Reading a nanobody interface one mutant at a time, on a lyase-related protein from Modestobacter roseus

The target was a putative enzyme related to lactoylglutathione lyase, from the bacterium Modestobacter roseus; the sequence may be a single domain of it. The binder was a nanobody, a single antibody domain that meets its target mainly through three loops, CDR1, CDR2 and CDR3, held on a framework. Both the structures and the verdicts on binding described here were computed, not measured, and whether any of these designs binds in reality is unknown.

The target sequence: MPTILPMLLTADPERLRDFYVGALGAAEVERTSPEEAGEPPSFLSVRFDDSALGFIRESDPPAGNRTLLSIDVADVDALLDAVRAHGGAVTGGPTDMARGVRVAHVTDPDGNPVNLQCPVRH

The starting nanobody: QVQLQESGGGLVQPGGSLRLSCAASGSIGLLIEMGWYRQVPGKERELVATIMIFGSERFADSARGRFTISRGNAKNTVYLQMNNLKPEDTAVYYCWSASVGGRAVVTWGQGTQVTVSS

Folding the sequences together gives this model.
Amino acid sequence: MPTILPMLLTADPERLRDFYVGALGAAEVERTSPEEAGEPPSFLSVRFDDSALGFIRESDPPAGNRTLLSIDVADVDALLDAVRAHGGAVTGGPTDMARGVRVAHVTDPDGNPVNLQCPVRH
Amino acid sequence: QVQLQESGGGLVQPGGSLRLSCAASGSIGLLIEMGWYRQVPGKERELVATIMIFGSERFADSARGRFTISRGNAKNTVYLQMNNLKPEDTAVYYCWSASVGGRAVVTWGQGTQVTVSS
């Protein structure tokens, strides 16, 4: 069965890792770097339950936001202060949408758009 | 697993040039980064140059301007062109790679000796 690993190109994989771990509740799972101290990783990955997200170091990442990550979380409202504290921004919501979904639109520290969603209570 | 095989080392006079090659083989996956480190006996390995899958390069200060790095993605090979070699460039040069193919893996070659001596 095919699987998918989305990978973000970023000048700073560790800064993105800090956001997805610290604000959105992911856990770091893999990295590639030489054993020598001080060398930045070429690749980092984090996991949300059974899904993973990778970060590839690229000093001049391509412009444009043609992909939108949509992340199911337990409580959208509870994350927004941490989003701001870890270099992100809230660009829309939180608001209730049709079919019992609560959403917020945020950005990560690179400005990548991220949709956060959870069930509305009730 | 990934295996790395270096070639192109040798003895050269100061001011001379050498070209190192490194070919990856085996269960390679996606080669995110390839590059070169070097080690003088009694010291830790140090960066020389690396190149990312999409072409971004990193150089140690000692190599910048004298060395160039290139990568043949279809052949899974990285090259280091070393010009204007100096005695302090004498070291064992190790190819290394970072790949993702189910798991992230860092692999080192066996090393090739470069000696710069008059």

Residues are numbered sequentially along each chain as shown, not by an antibody numbering scheme. In its predicted complex, the starting nanobody sat across a mixed patch of the target. Part of that patch was greasy or weakly polar: M7, L9, T32, P34, S42, F43 and I56. Around it lay charged residues: the acids E30, E35, E36, E39 and E58, and the base R57.

Each binder loop had its own share. In CDR1, L30 packed against target M7, I32 against S42 and I56, and E33 hydrogen-bonded to S42 while forming a salt bridge with R57. In CDR2, M52 lay on S42 and R57, F54 covered L9, S56 hydrogen-bonded to E58 and S59, and R58 paired with E39. In CDR3, W96 rested on P34, A98 and V106 on T32, and V100 on F43, while the backbone of A104 hydrogen-bonded to E30. Framework residues Y37, R45 and W108 filled in around P34 and E36. Every mutant below was made from the best design so far, and was compared with it.

The first mutant carried two replacements, S56K in CDR2 and V105N in CDR3. It ranked worse than the starting design, which stayed in place. Binder S56 had hydrogen-bonded to target E58 and S59, whereas V105 had no steady contact with the target. The model could not place either new side chain with confidence. Lysine is much longer than serine and may not have fitted where the small hydroxyl had been, but with two changes made together the loss cannot be pinned on one of them.

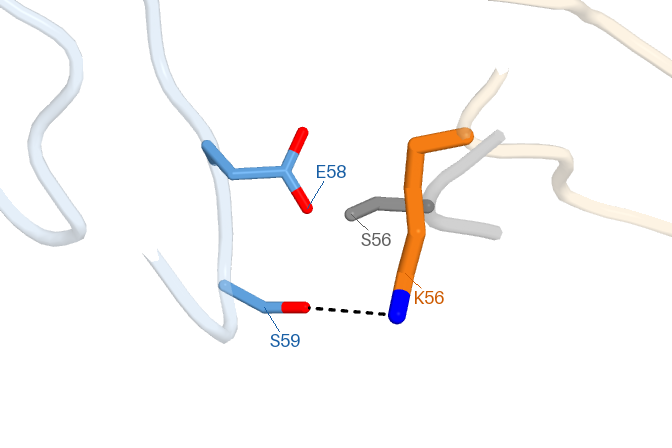
S56K in CDR2, with the old side chain in gray, the new one in orange and target residues E58 and S59 in blue. These views use one predicted model apiece and draw its polar contacts as dashes; the text counts only contacts that most of the models share.

Next came I32V in CDR1 together with S56A in CDR2. Predicted binding was reduced, and the starting design was kept. Binder I32 had packed on target S42 and I56, and S56 had held its hydrogen bonds to E58 and S59. Neither V32 nor A56 had a trustworthy position in the model. Alanine has no hydroxyl with which to replace those hydrogen bonds, and valine is slightly smaller than isoleucine; either could have contributed, and the pair does not say which did.

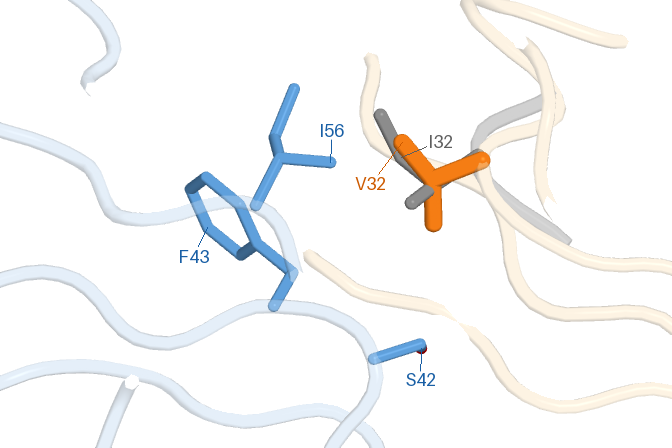
I32V in CDR1, beside target residues S42, F43 and I56.

F54L, in CDR2, was a single replacement. It was predicted to be tolerated, with binding essentially unchanged, so the starting design was not displaced. F54 had packed on target L9, and L54 did the same. The likely reason is that both side chains are hydrophobic, and a greasy neighbor such as L9 can accept either one.

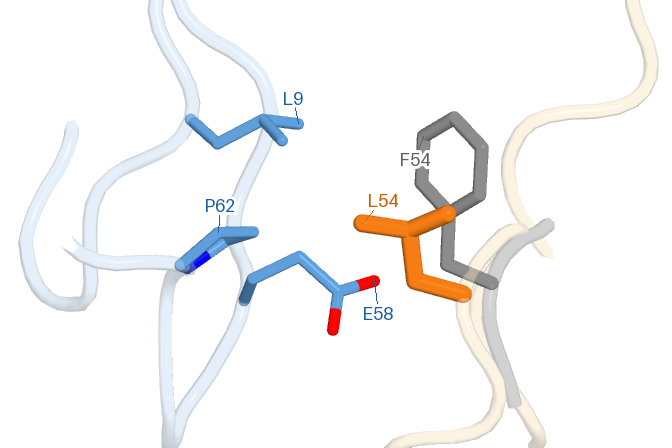
F54L in CDR2, near target residues L9, E58 and P62.

The same position changed again in a mutant with F54Y and, in CDR3, G102R. This pair too was predicted to be tolerated, and the best design so far stayed as it was. Y54 still packed on target L9, as its aromatic ring would allow. G102 had only brushed against target E30, and R102 made an equally faint contact with T3. The new arginine gained no firm partner, which is consistent with a result that hardly moved.

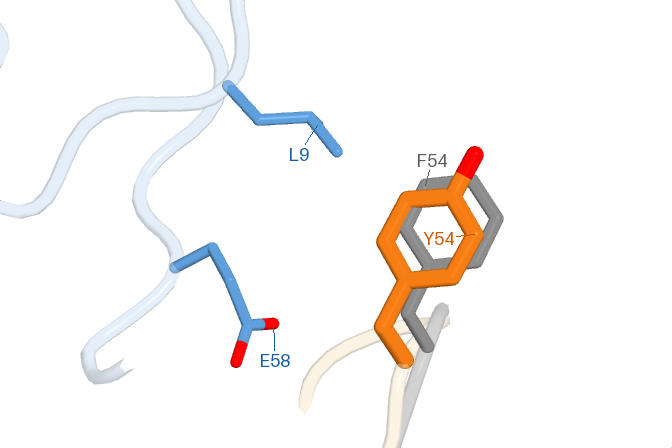
F54Y in CDR2, near target residues L9 and E58.

E33Y replaced a charged CDR1 residue with a neutral aromatic one. It was predicted to be strongly damaging, and the starting design was retained. E33 had been doing two jobs, hydrogen-bonding to target S42 and forming a salt bridge with R57. The model gave no dependable placement for Y33. Tyrosine carries no negative charge to balance R57, which probably accounts for much of the fall.

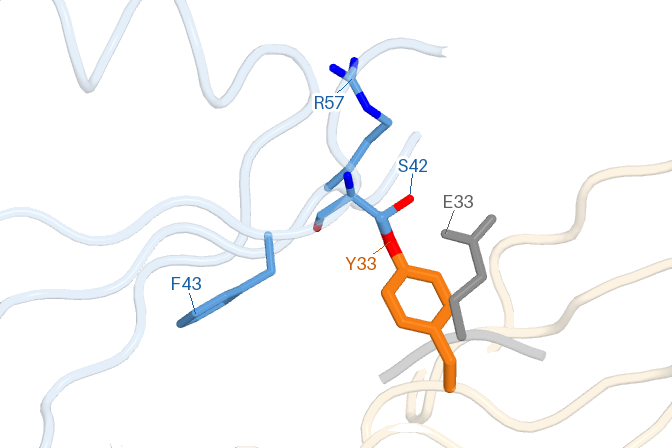
E33Y in CDR1, facing target residues S42, F43 and R57.

F54K in CDR2 was then paired with R103D in CDR3. The mutant was a far poorer predicted binder, and it was set aside. F54 had packed on target L9, while R103 had only grazed E30; neither replacement settled into a reliable position. A charged lysine is a poor match for a greasy leucine, and an aspartate near E30 would bring two negative charges together. Both changes are therefore plausible culprits, and this mutant does not separate them.

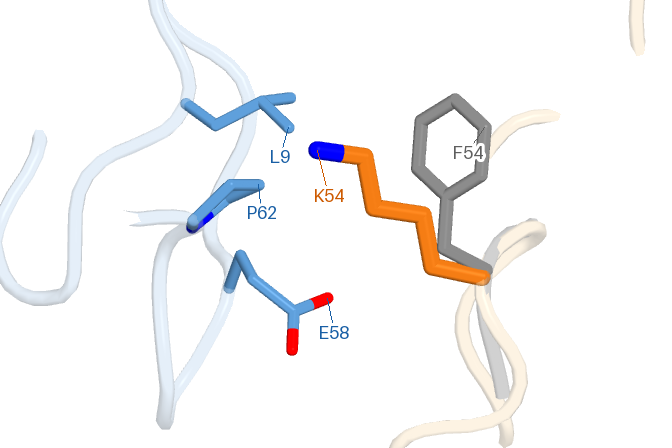
F54K in CDR2, laid onto the earlier design's pose, with target residues L9, E58 and P62.

The following mutant joined L30I in CDR1 to A104R in CDR3. It ranked far worse, so the starting design still led. L30 had packed on target M7. A104 had sat close against E30 and F43, with its backbone hydrogen-bonded to E30. Neither new residue could be placed with confidence. Arginine is far bulkier than alanine and may have been too large for that close fit, although the contribution of L30I was not isolated here.

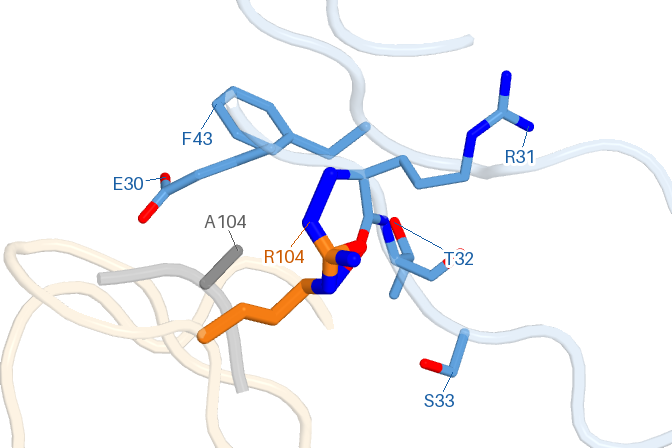
A104R in CDR3, among target residues E30, R31, T32, S33 and F43.

E33K and M52W changed CDR1 and CDR2 together. The result was predicted to be strongly damaging, and the best design so far did not change. E33 had its hydrogen bond to target S42 and its salt bridge with R57, and M52 had packed on the same two target residues. No firm position emerged for K33 or W52. Lysine would set a positive charge against R57 where a negative one had been, a likely source of trouble, but the much larger tryptophan may have added to it.

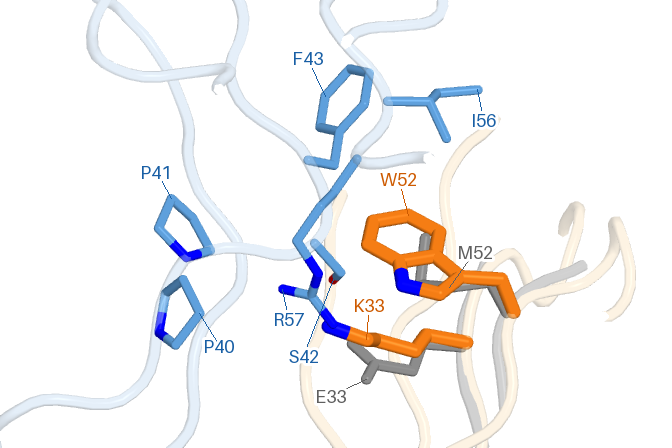
E33K and M52W, laid onto the earlier design's pose, with target residues P40, P41, S42, F43, I56 and R57.

In CDR3, A98L was combined with V105T. Predicted binding was unchanged, and the starting design was kept. L98 packed on target T32, just as A98 had, and position 105 made no steady contact before or after. Elsewhere, the binder's I32 and E33 no longer packed on S42, and A104 no longer packed on E30. The larger leucine thus brought no new partner of its own, and the small losses around it did not noticeably shift the ranking.

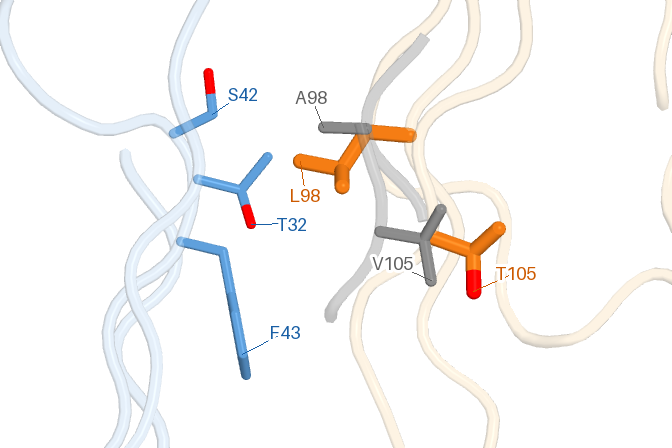
A98L and V105T in CDR3, near target residues T32, S42 and F43.

Two more CDR3 replacements, W96V and G102L, were made together. This mutant was a better predicted binder and became the best design so far. V96 still packed on target P34, as W96 had, while L102 lost even the faint touch of E30 that G102 had made. Around them the contacts were rearranged: E33 and V106 now packed on P34 and A104 on T32, while A98 lost its packing on T32 and A104 its packing on E30. R58 gave up its salt bridge with E39 and paired with E35 instead. The smaller valine may have let the loop settle closer to P34, but the gain belongs to the pair, since neither change was tested alone.

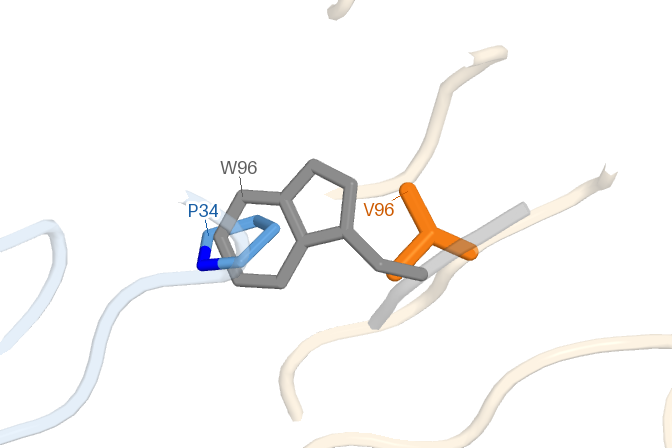
W96V in CDR3, against target residue P34.

From this new best design, R58Q altered CDR2 alone. Predicted binding was reduced, and the design carrying W96V and G102L was retained. R58 had formed a salt bridge with target E35, while also lying near the like-charged R57. Q58 had no dependable placement. Glutamine is neutral, so it would ease the repulsion from R57 but forfeit the attraction to the acid; the ranking suggests that the attraction mattered more.

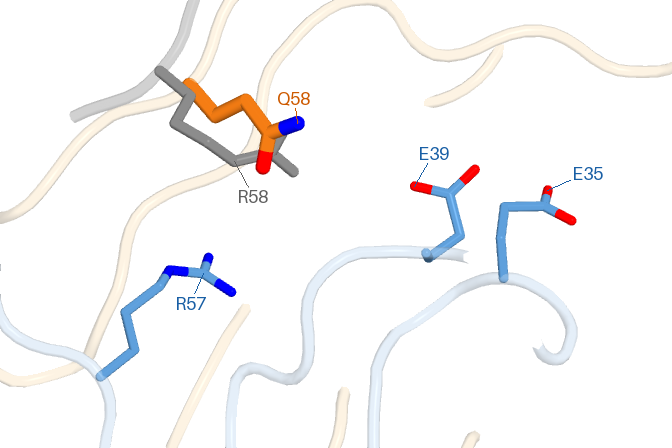
R58Q in CDR2, near target residues E35, E39 and R57.

E33D kept the negative charge in CDR1 but shortened the side chain that carries it. It was nevertheless predicted to be strongly damaging, and was not carried forward. E33 had packed on target P34, hydrogen-bonded to S42 and formed its salt bridge with R57. The model could not settle on a position for D33. Aspartate may be too short to serve all three neighbors, which would mean that reach matters here as well as charge.

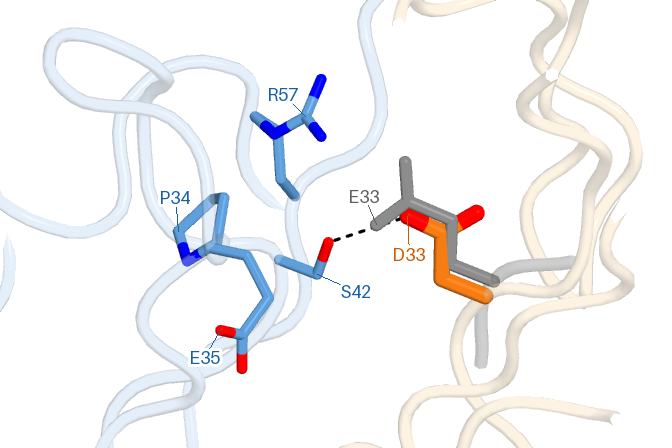
E33D in CDR1, near target residues P34, E35, S42 and R57.

A98I, a single replacement in CDR3, was predicted to be advantageous, and it joined the best design so far. In the previous best, A98 had made only slight contact with target P34. I98 packed on T32, S33 and P34, at the cost of V106's packing on P34. The larger hydrophobic side chain probably filled space that alanine had left open. A98L had earlier brought no such gain, but it was made in the starting design and alongside V105T, so the two results are not a clean comparison of isoleucine with leucine.

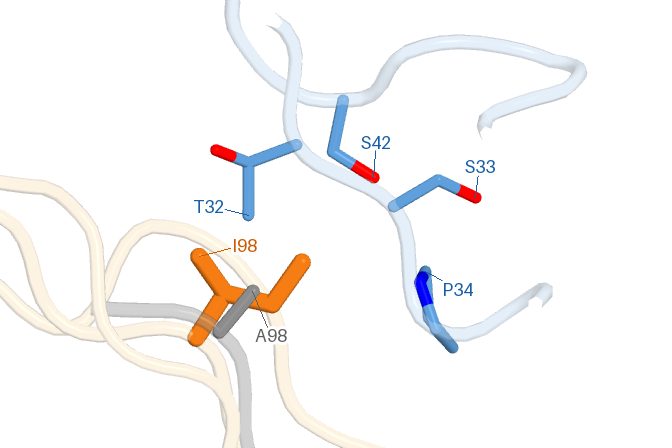
A98I in CDR3, among target residues T32, S33, P34 and S42.

L30S in CDR1 was next combined with S56K in CDR2. This mutant ranked far worse, and the design with I98 stayed in place. L30 had packed on target M7. S56 had packed on E58 and hydrogen-bonded to it through both its side chain and its backbone. Neither S30 nor K56 took up a reliable position. Serine is small and polar, a weak substitute for leucine against methionine, but the lysine may have done as much harm or more.

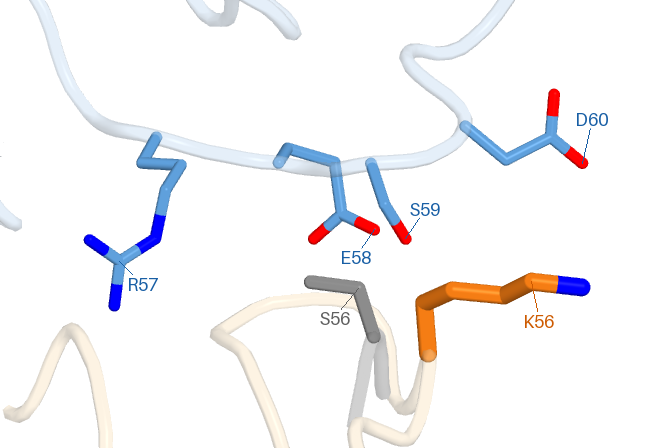
S56K in CDR2, near target residues R57, E58, S59 and D60.

L30I in CDR1 came back, this time with R103S in CDR3. The pair was predicted to be tolerated, and the best design so far was left unchanged. I30 touched target M7 only lightly, where L30 had packed on it, and S103 skirted E30 much as R103 had. Isoleucine is still hydrophobic, which may be why the weaker contact cost so little.

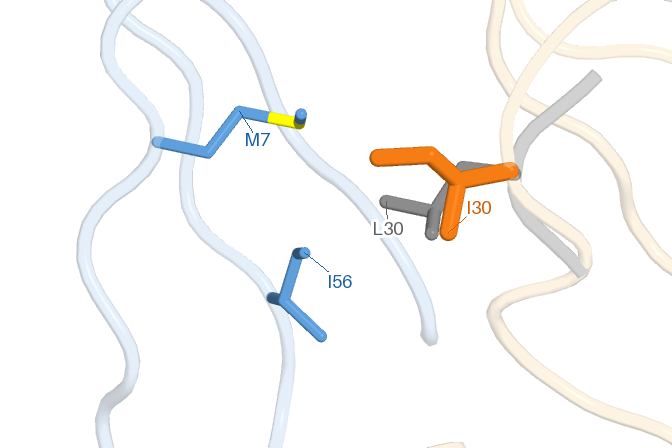
L30I in CDR1, near target residues M7 and I56.

F54L and R103S were then made together in the design carrying V96, I98 and L102. The mutant ranked better and replaced it as the best design so far. F54 had packed on target L9 alone; L54 packed on L9, E58 and P62, and its backbone hydrogen-bonded to E58. S103 made the same marginal contact with E30 as R103. In the framework, R45 gained a salt bridge with E35, and Y37 exchanged a hydrogen bond to E35 for one to E39. The smaller leucine may have let CDR2 lie closer to the target. F54L alone had been neutral in the starting design, and R103S had been neutral beside L30I, so the improvement may depend on the pairing or on the changes already present.

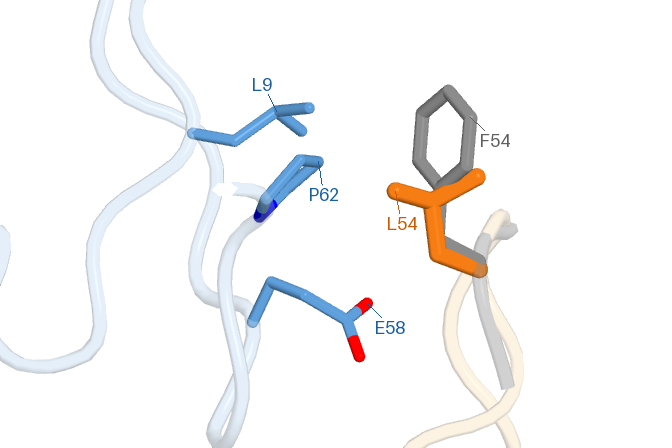
F54L in CDR2, near target residues L9, E58 and P62.

That mutant was the overall best. It carried five replacements, F54L, W96V, A98I, G102L and R103S, and was predicted to be a far better binder than the starting design, although confidence in its modelled interface was only moderate.

The best design: QVQLQESGGGLVQPGGSLRLSCAASGSIGLLIEMGWYRQVPGKERELVATIMILGSERFADSARGRFTISRGNAKNTVYLQMNNLKPEDTAVYYCVSISVGLSAVVTWGQGTQVTVSS

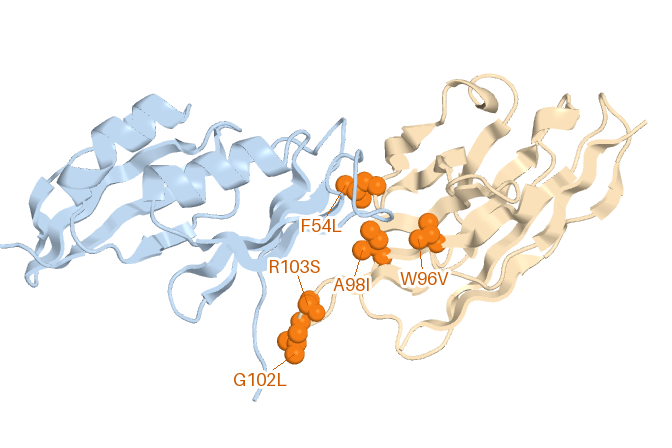
The whole predicted complex, with the target in pale blue, the binder in pale orange, and the side chains that differ from the start as orange spheres.

Taken together, the predictions favor a binder that matches each part of this target in kind. Facing target S42 and R57, position 33 wants glutamate: tyrosine and aspartate were each strongly damaging alone, and lysine was so alongside M52W. Position 58 favors a positive charge that can pair with E35 or E39, since neutral glutamine was worse.

Over target L9, position 54 wants a hydrophobic side chain. Phenylalanine, tyrosine and leucine were all accepted, and leucine belonged to the best design; lysine is best avoided, though it was tested only with R103D. Over M7, position 30 suits leucine, and isoleucine was tolerated in one pairing. Serine there appeared only in a failed pair.

Around T32, S33 and P34, medium-sized hydrophobic residues in CDR3 look favorable. Isoleucine at 98 has the clearest support, because it helped alone; valine at 96 helped only together with G102L. At 104, a small residue beside E30, T32 and F43 seems wise, as arginine there was part of a strongly damaging pair.

Serine at 56 is worth keeping for its hydrogen bonds to E58 and S59, since every mutant that replaced it ranked worse, though always with a second change present. Positions 103 and 105 made little or no contact, and the predictions give no strong reason to prefer one residue at either. V100, Y37, R45 and W108 also line the interface but were never varied, so their contacts suggest a role that remains untested.